Mutations in a nanobody directed at acetylglutamate kinase

The target was a bacterial acetylglutamate kinase, an enzyme of arginine biosynthesis. Its site comprised a strand of mixed aliphatic and acidic residues together with neighboring strands, loops and helices.

Target sequence: MTPLTVIKIGGNVIDNPAALSQFLTAFAKLPGAKILVHGGGKIATQVAEKLGVQTTMIEGRRITDQPMLDVVTMVYGGLVNKQIVAKLQTLEVNAIGLTGADAGTVLAQKRPVTAIDYGFVGDIIDVDSGRIQAMLMQGLTPVYAPLTYDQTGSLLNTNADTMASTIAVDMTQRNAVTLVYCFEKKGVLTDPDDNDSVIAELTPKLYAEYKAAGTINKGMIPKLDNAFAALQNGVAKVIICHADEVGAAVSQQGAGTVLSQ

Starting nanobody sequence: AVQLQASGGGFVQPGGSLRLSCAASGFTFSTYGMGWFRQAPGKEREFVSSIHPLRGDTNYADSVKGRFTISRDNSKNTVYLQMNSLRAEDTATYYCAKREVRGGLPLAYYWGQGTQVTVSS

Predicted structure:
Amino acid sequence: MTPLTVIKIGGNVIDNPAALSQFLTAFAKLPGAKILVHGGGKIATQVAEKLGVQTTMIEGRRITDQPMLDVVTMVYGGLVNKQIVAKLQTLEVNAIGLTGADAGTVLAQKRPVTAIDYGFVGDIIDVDSGRIQAMLMQGLTPVYAPLTYDQTGSLLNTNADTMASTIAVDMTQRNAVTLVYCFEKKGVLTDPDDNDSVIAELTPKLYAEYKAAGTINKGMIPKLDNAFAALQNGVAKVIICHADEVGAAVSQQGAGTVLSQ
Amino acid sequence: AVQLQASGGGFVQPGGSLRLSCAASGFTFSTYGMGWFRQAPGKEREFVSSIHPLRGDTNYADSVKGRFTISRDNSKNTVYLQMNSLRAEDTATYYCAKREVRGGLPLAYYWGQGTQVTVSS
């Protein structure tokens, strides 16, 4: 099984040029095959305002009607994605910037409307790991914007954490996959007011104990549930670490919180 | 309720052929990727093949590439596995699988019943 590292960075990295530059330098030094998945950040809201497109956020999620889909496509799939690709090329990483539509690699369906119509938001229904593997075998490093496509040809705004974990799980068919979530803290903390209270190793048993005791920040629970689901579906290791520590986190040195079975 | 009914297993000599079928119900068949997995006694379940729902692109494990062919017929809600040039190491229980959408969680597979394939002299 060939080693593969799938790394997700969020808006806290995307929105900070110094943090992004530092992360990409560390990412470039990672050995072996790798895939980067990025979130969107705040730039889409700024561009929407300049274009007269109203931004609406409900429960922390962007309502993505057609005008907003056009904005997030330009920002996530164009501006942010291609700036990352350009920087990686100068760091001698042969990056290829993708949405899920590119080479048909991540197919979704529009989320069914329930209480809230989020618009063009995708639930992933398939990943073409064979096509992604072919890119890796040619020495390319995929850089995914958080966009997918559906069977009607629409682009869909798609959760970057879910995109990263779904790609990671599907790539386990041919790879020993490490999934890394880059986070604004050093890892999962037992005390939110102590940045050094990092849990070094978190098993399902310990997670259940900490969750029952109220030790873990409630905002982390969806990310941890996603991470443990990835482990249950064949990902070899999941790491939650600060973006500045990604190199140490994947090395023998270690950093952040390692999730294990 | 999703149901996957795999059939067509049996005993075959090395170098022989079998065709597995998997009848699917309880979901919109054409929407989802389908696949085949297998499990030999004392081993973990392993990927054999998959077929993309939109384009029909196929993927194969290296151990079966060139010998096995996956196909689907959306009018019959059926996925097939044509297995040629069978070897003793292909002996396993073969499982039909459907992609399972899980919202904010990674994709998984829903597993059907297995069908036994035995390759022996």

All structures and binding effects described here were computed, not measured. Numbering is sequential along each chain and follows no antibody scheme. Each candidate was made from, and compared with, the incumbent, the best design up to that point.

In the starting model, the binder's CDR3 placed L107 against target I124, I125, D126 and T166, and P106 against target S165, V169, A229 and A230, while its R99 formed salt bridges with target D126 and D170. CDR2 lay against target L107, D126, D128, R131 and Y149.

L107→N in CDR3 left the binder's predicted hold on the target far looser than that of the starting design. The leucine had packed against target I124, I125, D126 and T166. An amide may suit that partly nonpolar surface poorly, but the candidate could not be placed reliably, so its contacts were unknown.

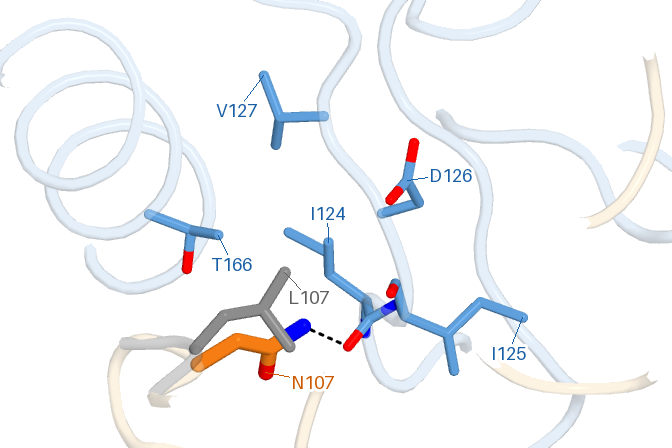
Binder L107→N is shown with the old side chain in gray, the new one in orange, and target I124, I125, D126, V127 and T166 in blue. These views use one predicted model apiece and draw its polar contacts as dashes; the text follows the consensus of the predictions, so the two can differ.

G33→F in CDR1 was predicted to weaken the interaction greatly. The glycine had only grazed target D126, and no dependable binding geometry emerged with phenylalanine. The ring may have found no room, or may have disturbed the loop.

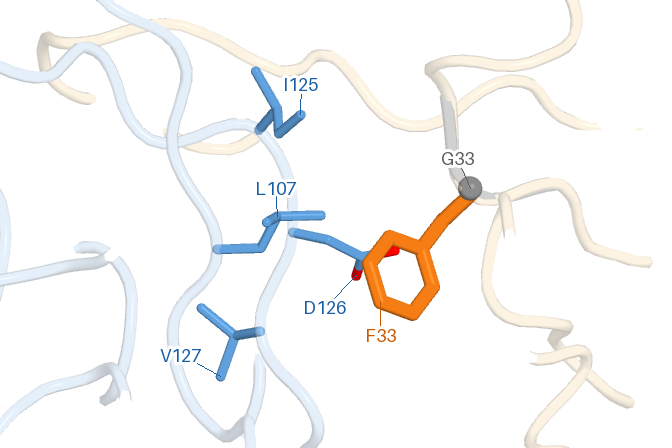
Binder G33→F is superimposed on the incumbent's pose beside target L107, I125, D126 and V127.

With R55→N in CDR2, computed affinity improved, and this candidate became the incumbent. The arginine had formed a salt bridge with target D128 but lay close to the positive target R131. Asparagine hydrogen-bonded to D128 instead, plausibly keeping a polar contact without the repulsion. Elsewhere, binder H52, D57 and R99 gained packing, while binder Y60 lost a backbone hydrogen bond to target R174.

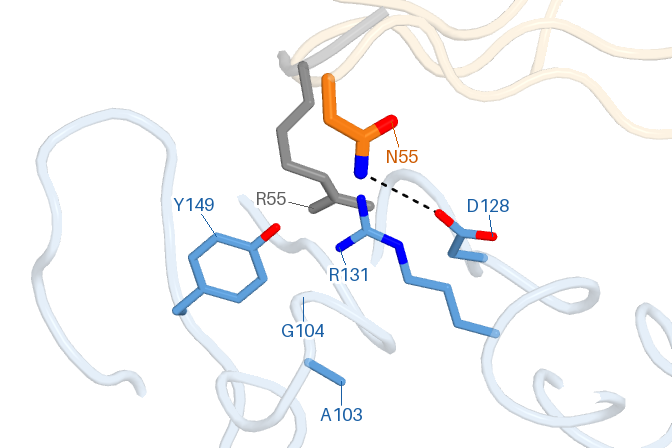
Binder R55→N is shown near target D128, R131 and Y149.

L107→F made the modelled hold looser than the incumbent's. The ring met the same target residues as leucine, but the residue's backbone hydrogen bond moved from target T166 to N233, suggesting that the extra bulk displaced the loop. A new salt bridge between binder D62 and target R174 did not compensate.

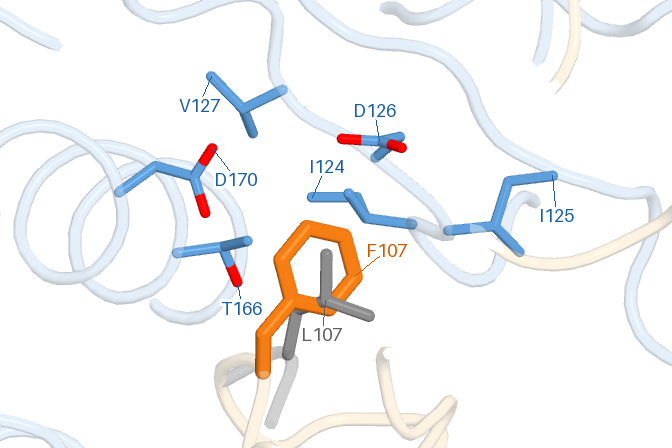
Binder L107→F is shown among target I124, I125, D126 and T166.

The CDR2 pair N55→E/D57→N weakened the predicted interaction. The positions effectively traded roles: binder E55 took over the salt bridge to target R131, and binder N57 the hydrogen bond to target D128. Binder H52 and R99 also changed contacts. These exchanges did not clearly explain the loss, and neither mutation was tested alone.

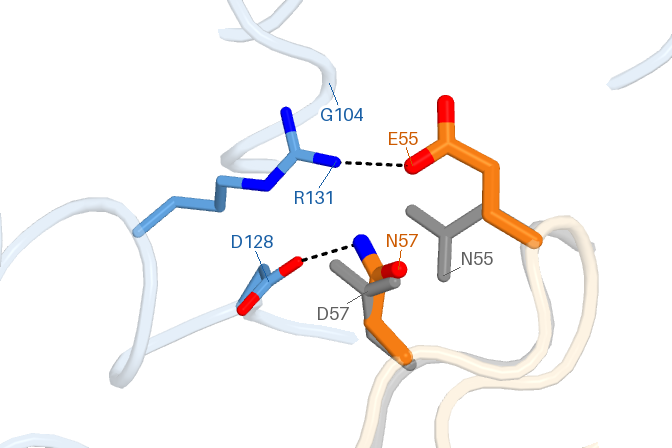
Binder N55→E/D57→N is shown with target G104, D128 and R131.

After L105→I in CDR3, expected affinity fell below the incumbent's. Leucine had rested on target D225, whereas isoleucine rested on A229. Since the two are similarly hydrophobic, branching nearer the backbone may have fitted this helical surface less well.

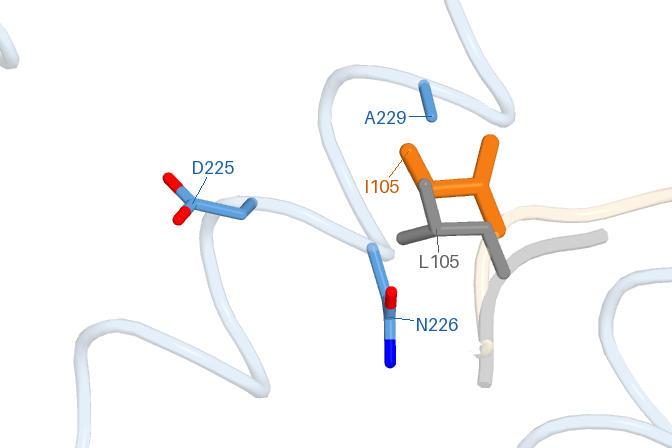
Binder L105→I is shown beside target D225, N226 and A229.

H52→Y in CDR2 loosened the predicted hold. Histidine had packed against target L107 and D126; tyrosine lay along D126, V127 and D128 and hydrogen-bonded to the backbone of target G104. Binder D62 gained a salt bridge to target R174, but binder N55 and N59 lost their hydrogen bonds to target D128 and R174, respectively. Accommodating the tyrosine may have pulled its neighbors out of position.

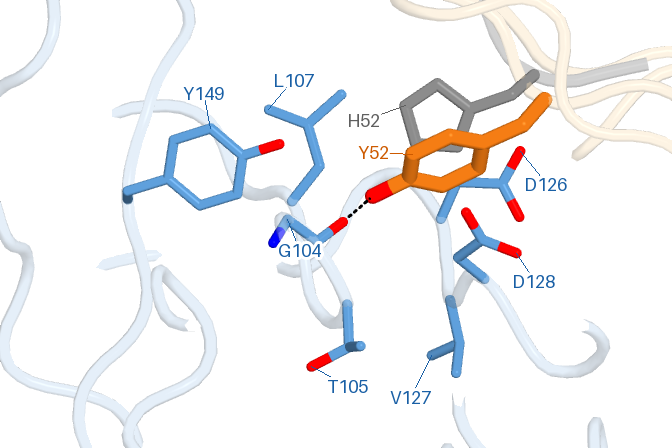
Binder H52→Y is shown with target G104, L107, D126, V127 and D128.

L107→S left the computed interaction about the same, and the incumbent kept its leucine. Serine gave up the packing and the backbone hydrogen bond to target T166, only brushing target I125, T166 and V169, while binder H52 gained contact with target D128. The contacts did not explain this tolerance, which implied that a large hydrophobic side chain was not essential here.

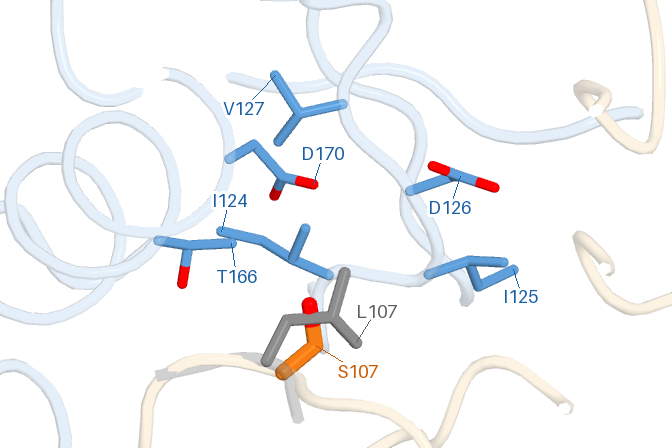
Binder L107→S is shown near target I124, I125, D126 and T166.

With P53→L/G103→P, predicted affinity rose, and both mutations were carried forward. In CDR2, L53 kept the proline's contact with target D126, added a backbone hydrogen bond to it and reached target L107. In CDR3, P103 packed against target D123, which glycine had only skimmed. Binder H52 and R99 gained hydrogen bonds to the target strand, though some other contacts lapsed. Added nonpolar contact and a stiffer CDR3 were both plausible causes, but could not be separated.

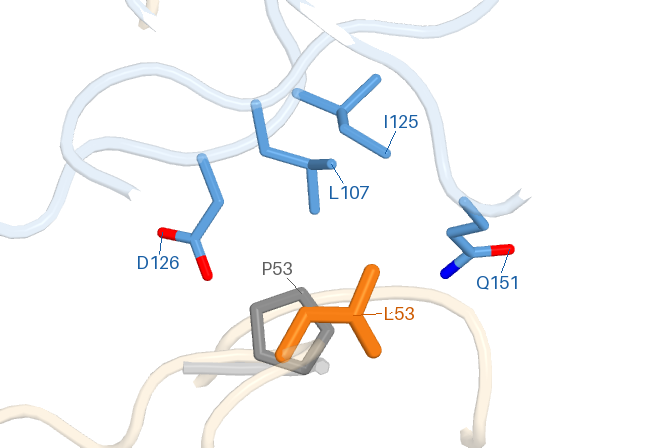
Binder P53→L is shown with target L107, I125, D126 and Q151.

P106→Q in CDR3 left the modelled hold far looser than the new incumbent's. Proline had nestled among target helix residues S165, V169, N226, A229 and A230, and the glutamine candidate had no trustworthy placement. A long polar side chain probably replaced neither the ring's compact fit nor its restraint on the backbone.

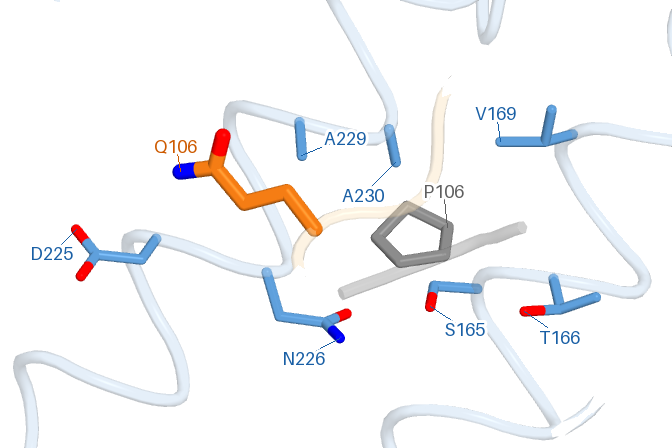
Binder P106→Q is superimposed on the incumbent's pose among target S165, V169, N226, A229 and A230.

G104→H/P106→Q sharply weakened the predicted interaction. Binder G104 had made a backbone hydrogen bond to target N226, whereas histidine made only glancing contact with target R61 and N226. The glutamine left the proline's site for target D123, T162 and the backbone of I124. This suggested a rearranged loop, although the histidine's own effect was unclear because P106→Q had already been very costly alone.

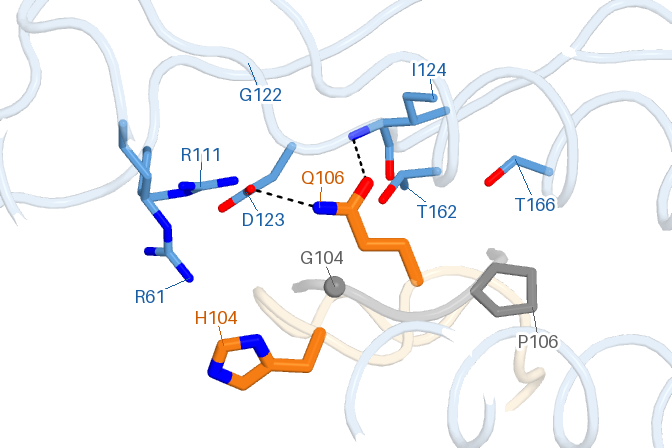
Binder G104→H/P106→Q is shown with target R61, D123, I124 and T162.

For H52→F, computed affinity improved, and the candidate replaced the incumbent. Phenylalanine gave up histidine's hydrogen bonds to target D126 and the V127 backbone, but packed across target L107, D126, V127 and D128. Broad nonpolar contact seemed to be worth more than those bonds. Tyrosine's poorer result may have reflected its hydroxyl, although it was tested in an earlier incumbent.

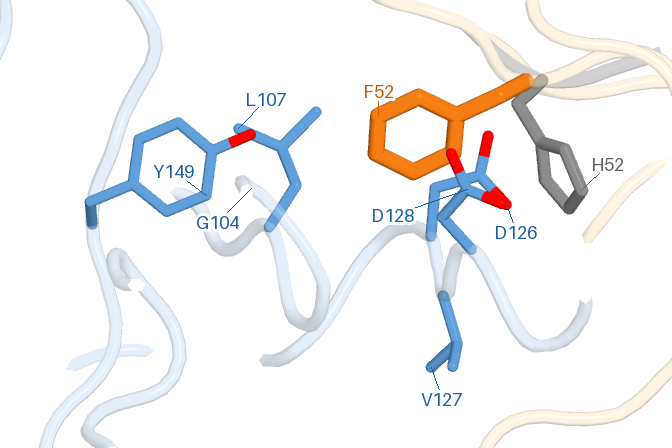
Binder H52→F is shown against target L107, D126, V127 and D128.

D57→E/R99→K made the expected hold looser. Both charges and their salt bridges were preserved, but binder E57 shifted its packing from target D128 to R131, and binder K99 lacked arginine's hydrogen bond to the target V127 backbone. Side-chain geometry therefore appeared to matter beyond charge, though the loss could not be assigned to either mutation.

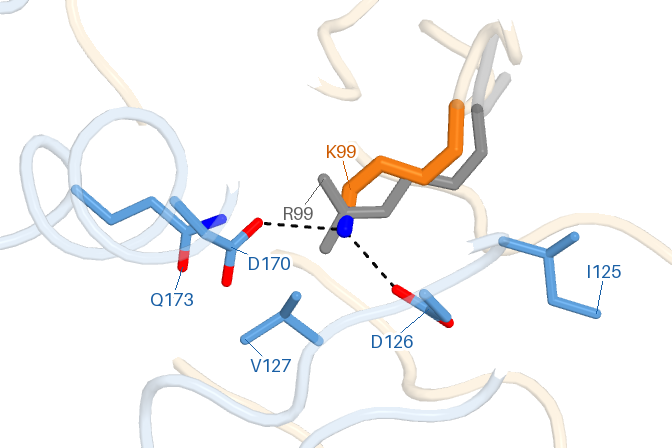
Binder R99→K is shown near target D126, V127 and D170.

L107→K was predicted to weaken the interaction severely. Lysine gained a salt bridge to target D126 and a hydrogen bond to the I125 backbone, but lost leucine's contact with target I124 and its backbone bond to T166. Binder R99 also lost its bond to target V127, and binder L105 its contact with target A229. The new charge may have competed with R99, which already engaged D126.

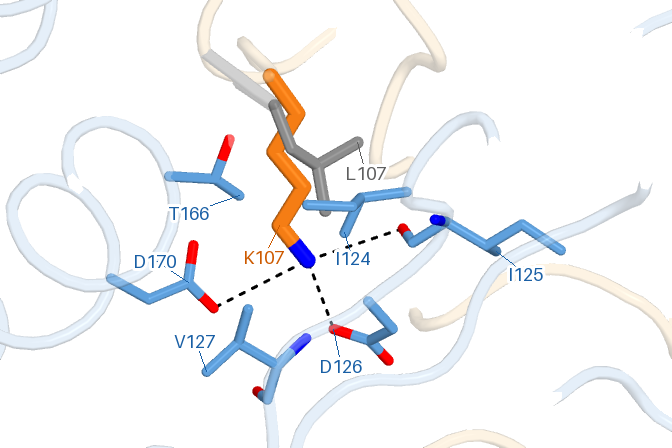
Binder L107→K is shown among target I124, I125, D126, V127 and T166.

With L53→D, modelled affinity dropped far below the incumbent's. Aspartate lost the packing against target L107 and D126 and the backbone hydrogen bond to D126, keeping only marginal contacts. A carboxylate was probably ill suited to lying beside a leucine and another acid.

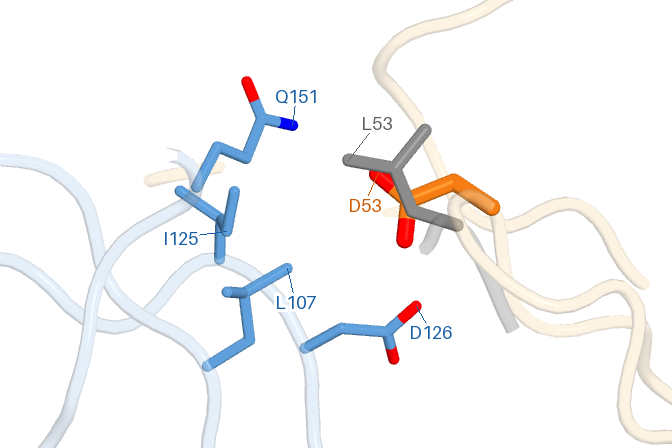
Binder L53→D is shown with target L107, I125, D126 and Q151.

The best design overall carried H52→F/P53→L/R55→N/G103→P and was predicted to bind far better than the starting nanobody.

Final sequence: AVQLQASGGGFVQPGGSLRLSCAASGFTFSTYGMGWFRQAPGKEREFVSSIFLLNGDTNYADSVKGRFTISRDNSKNTVYLQMNSLRAEDTATYYCAKREVRPGLPLAYYWGQGTQVTVSS

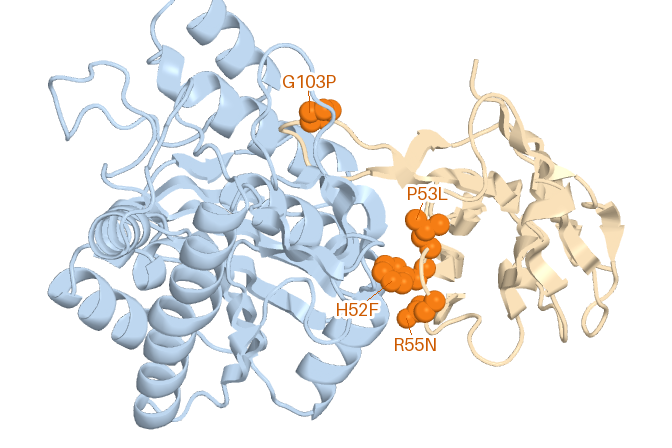
The final complex is shown with the target in pale blue, the binder in pale orange and the side chains that differ from the start as orange spheres.

Taken together, the predictions favored a binder that engaged the target strand from I124 to V127 with both CDR2 and CDR3. In CDR2 they favored nonpolar side chains facing target L107, namely phenylalanine at 52 and leucine at 53 (introduced together with P103), beside the unchanged L54. Near target D128 and R131, they preferred a neutral amide at binder 55, with aspartate retained at 57. In CDR3 they favored keeping arginine at 99 against target D126 and D170, and G104, L105 and especially P106 against the helices. Binder position 107 accepted leucine or the small serine, but disfavored phenylalanine and, more strongly, asparagine or lysine. The predictions also argued against phenylalanine at binder 33, tyrosine at 52, aspartate at 53, isoleucine at 105 and glutamine at 106, and against assuming that a new hydrogen bond or salt bridge would help when it displaced existing contacts.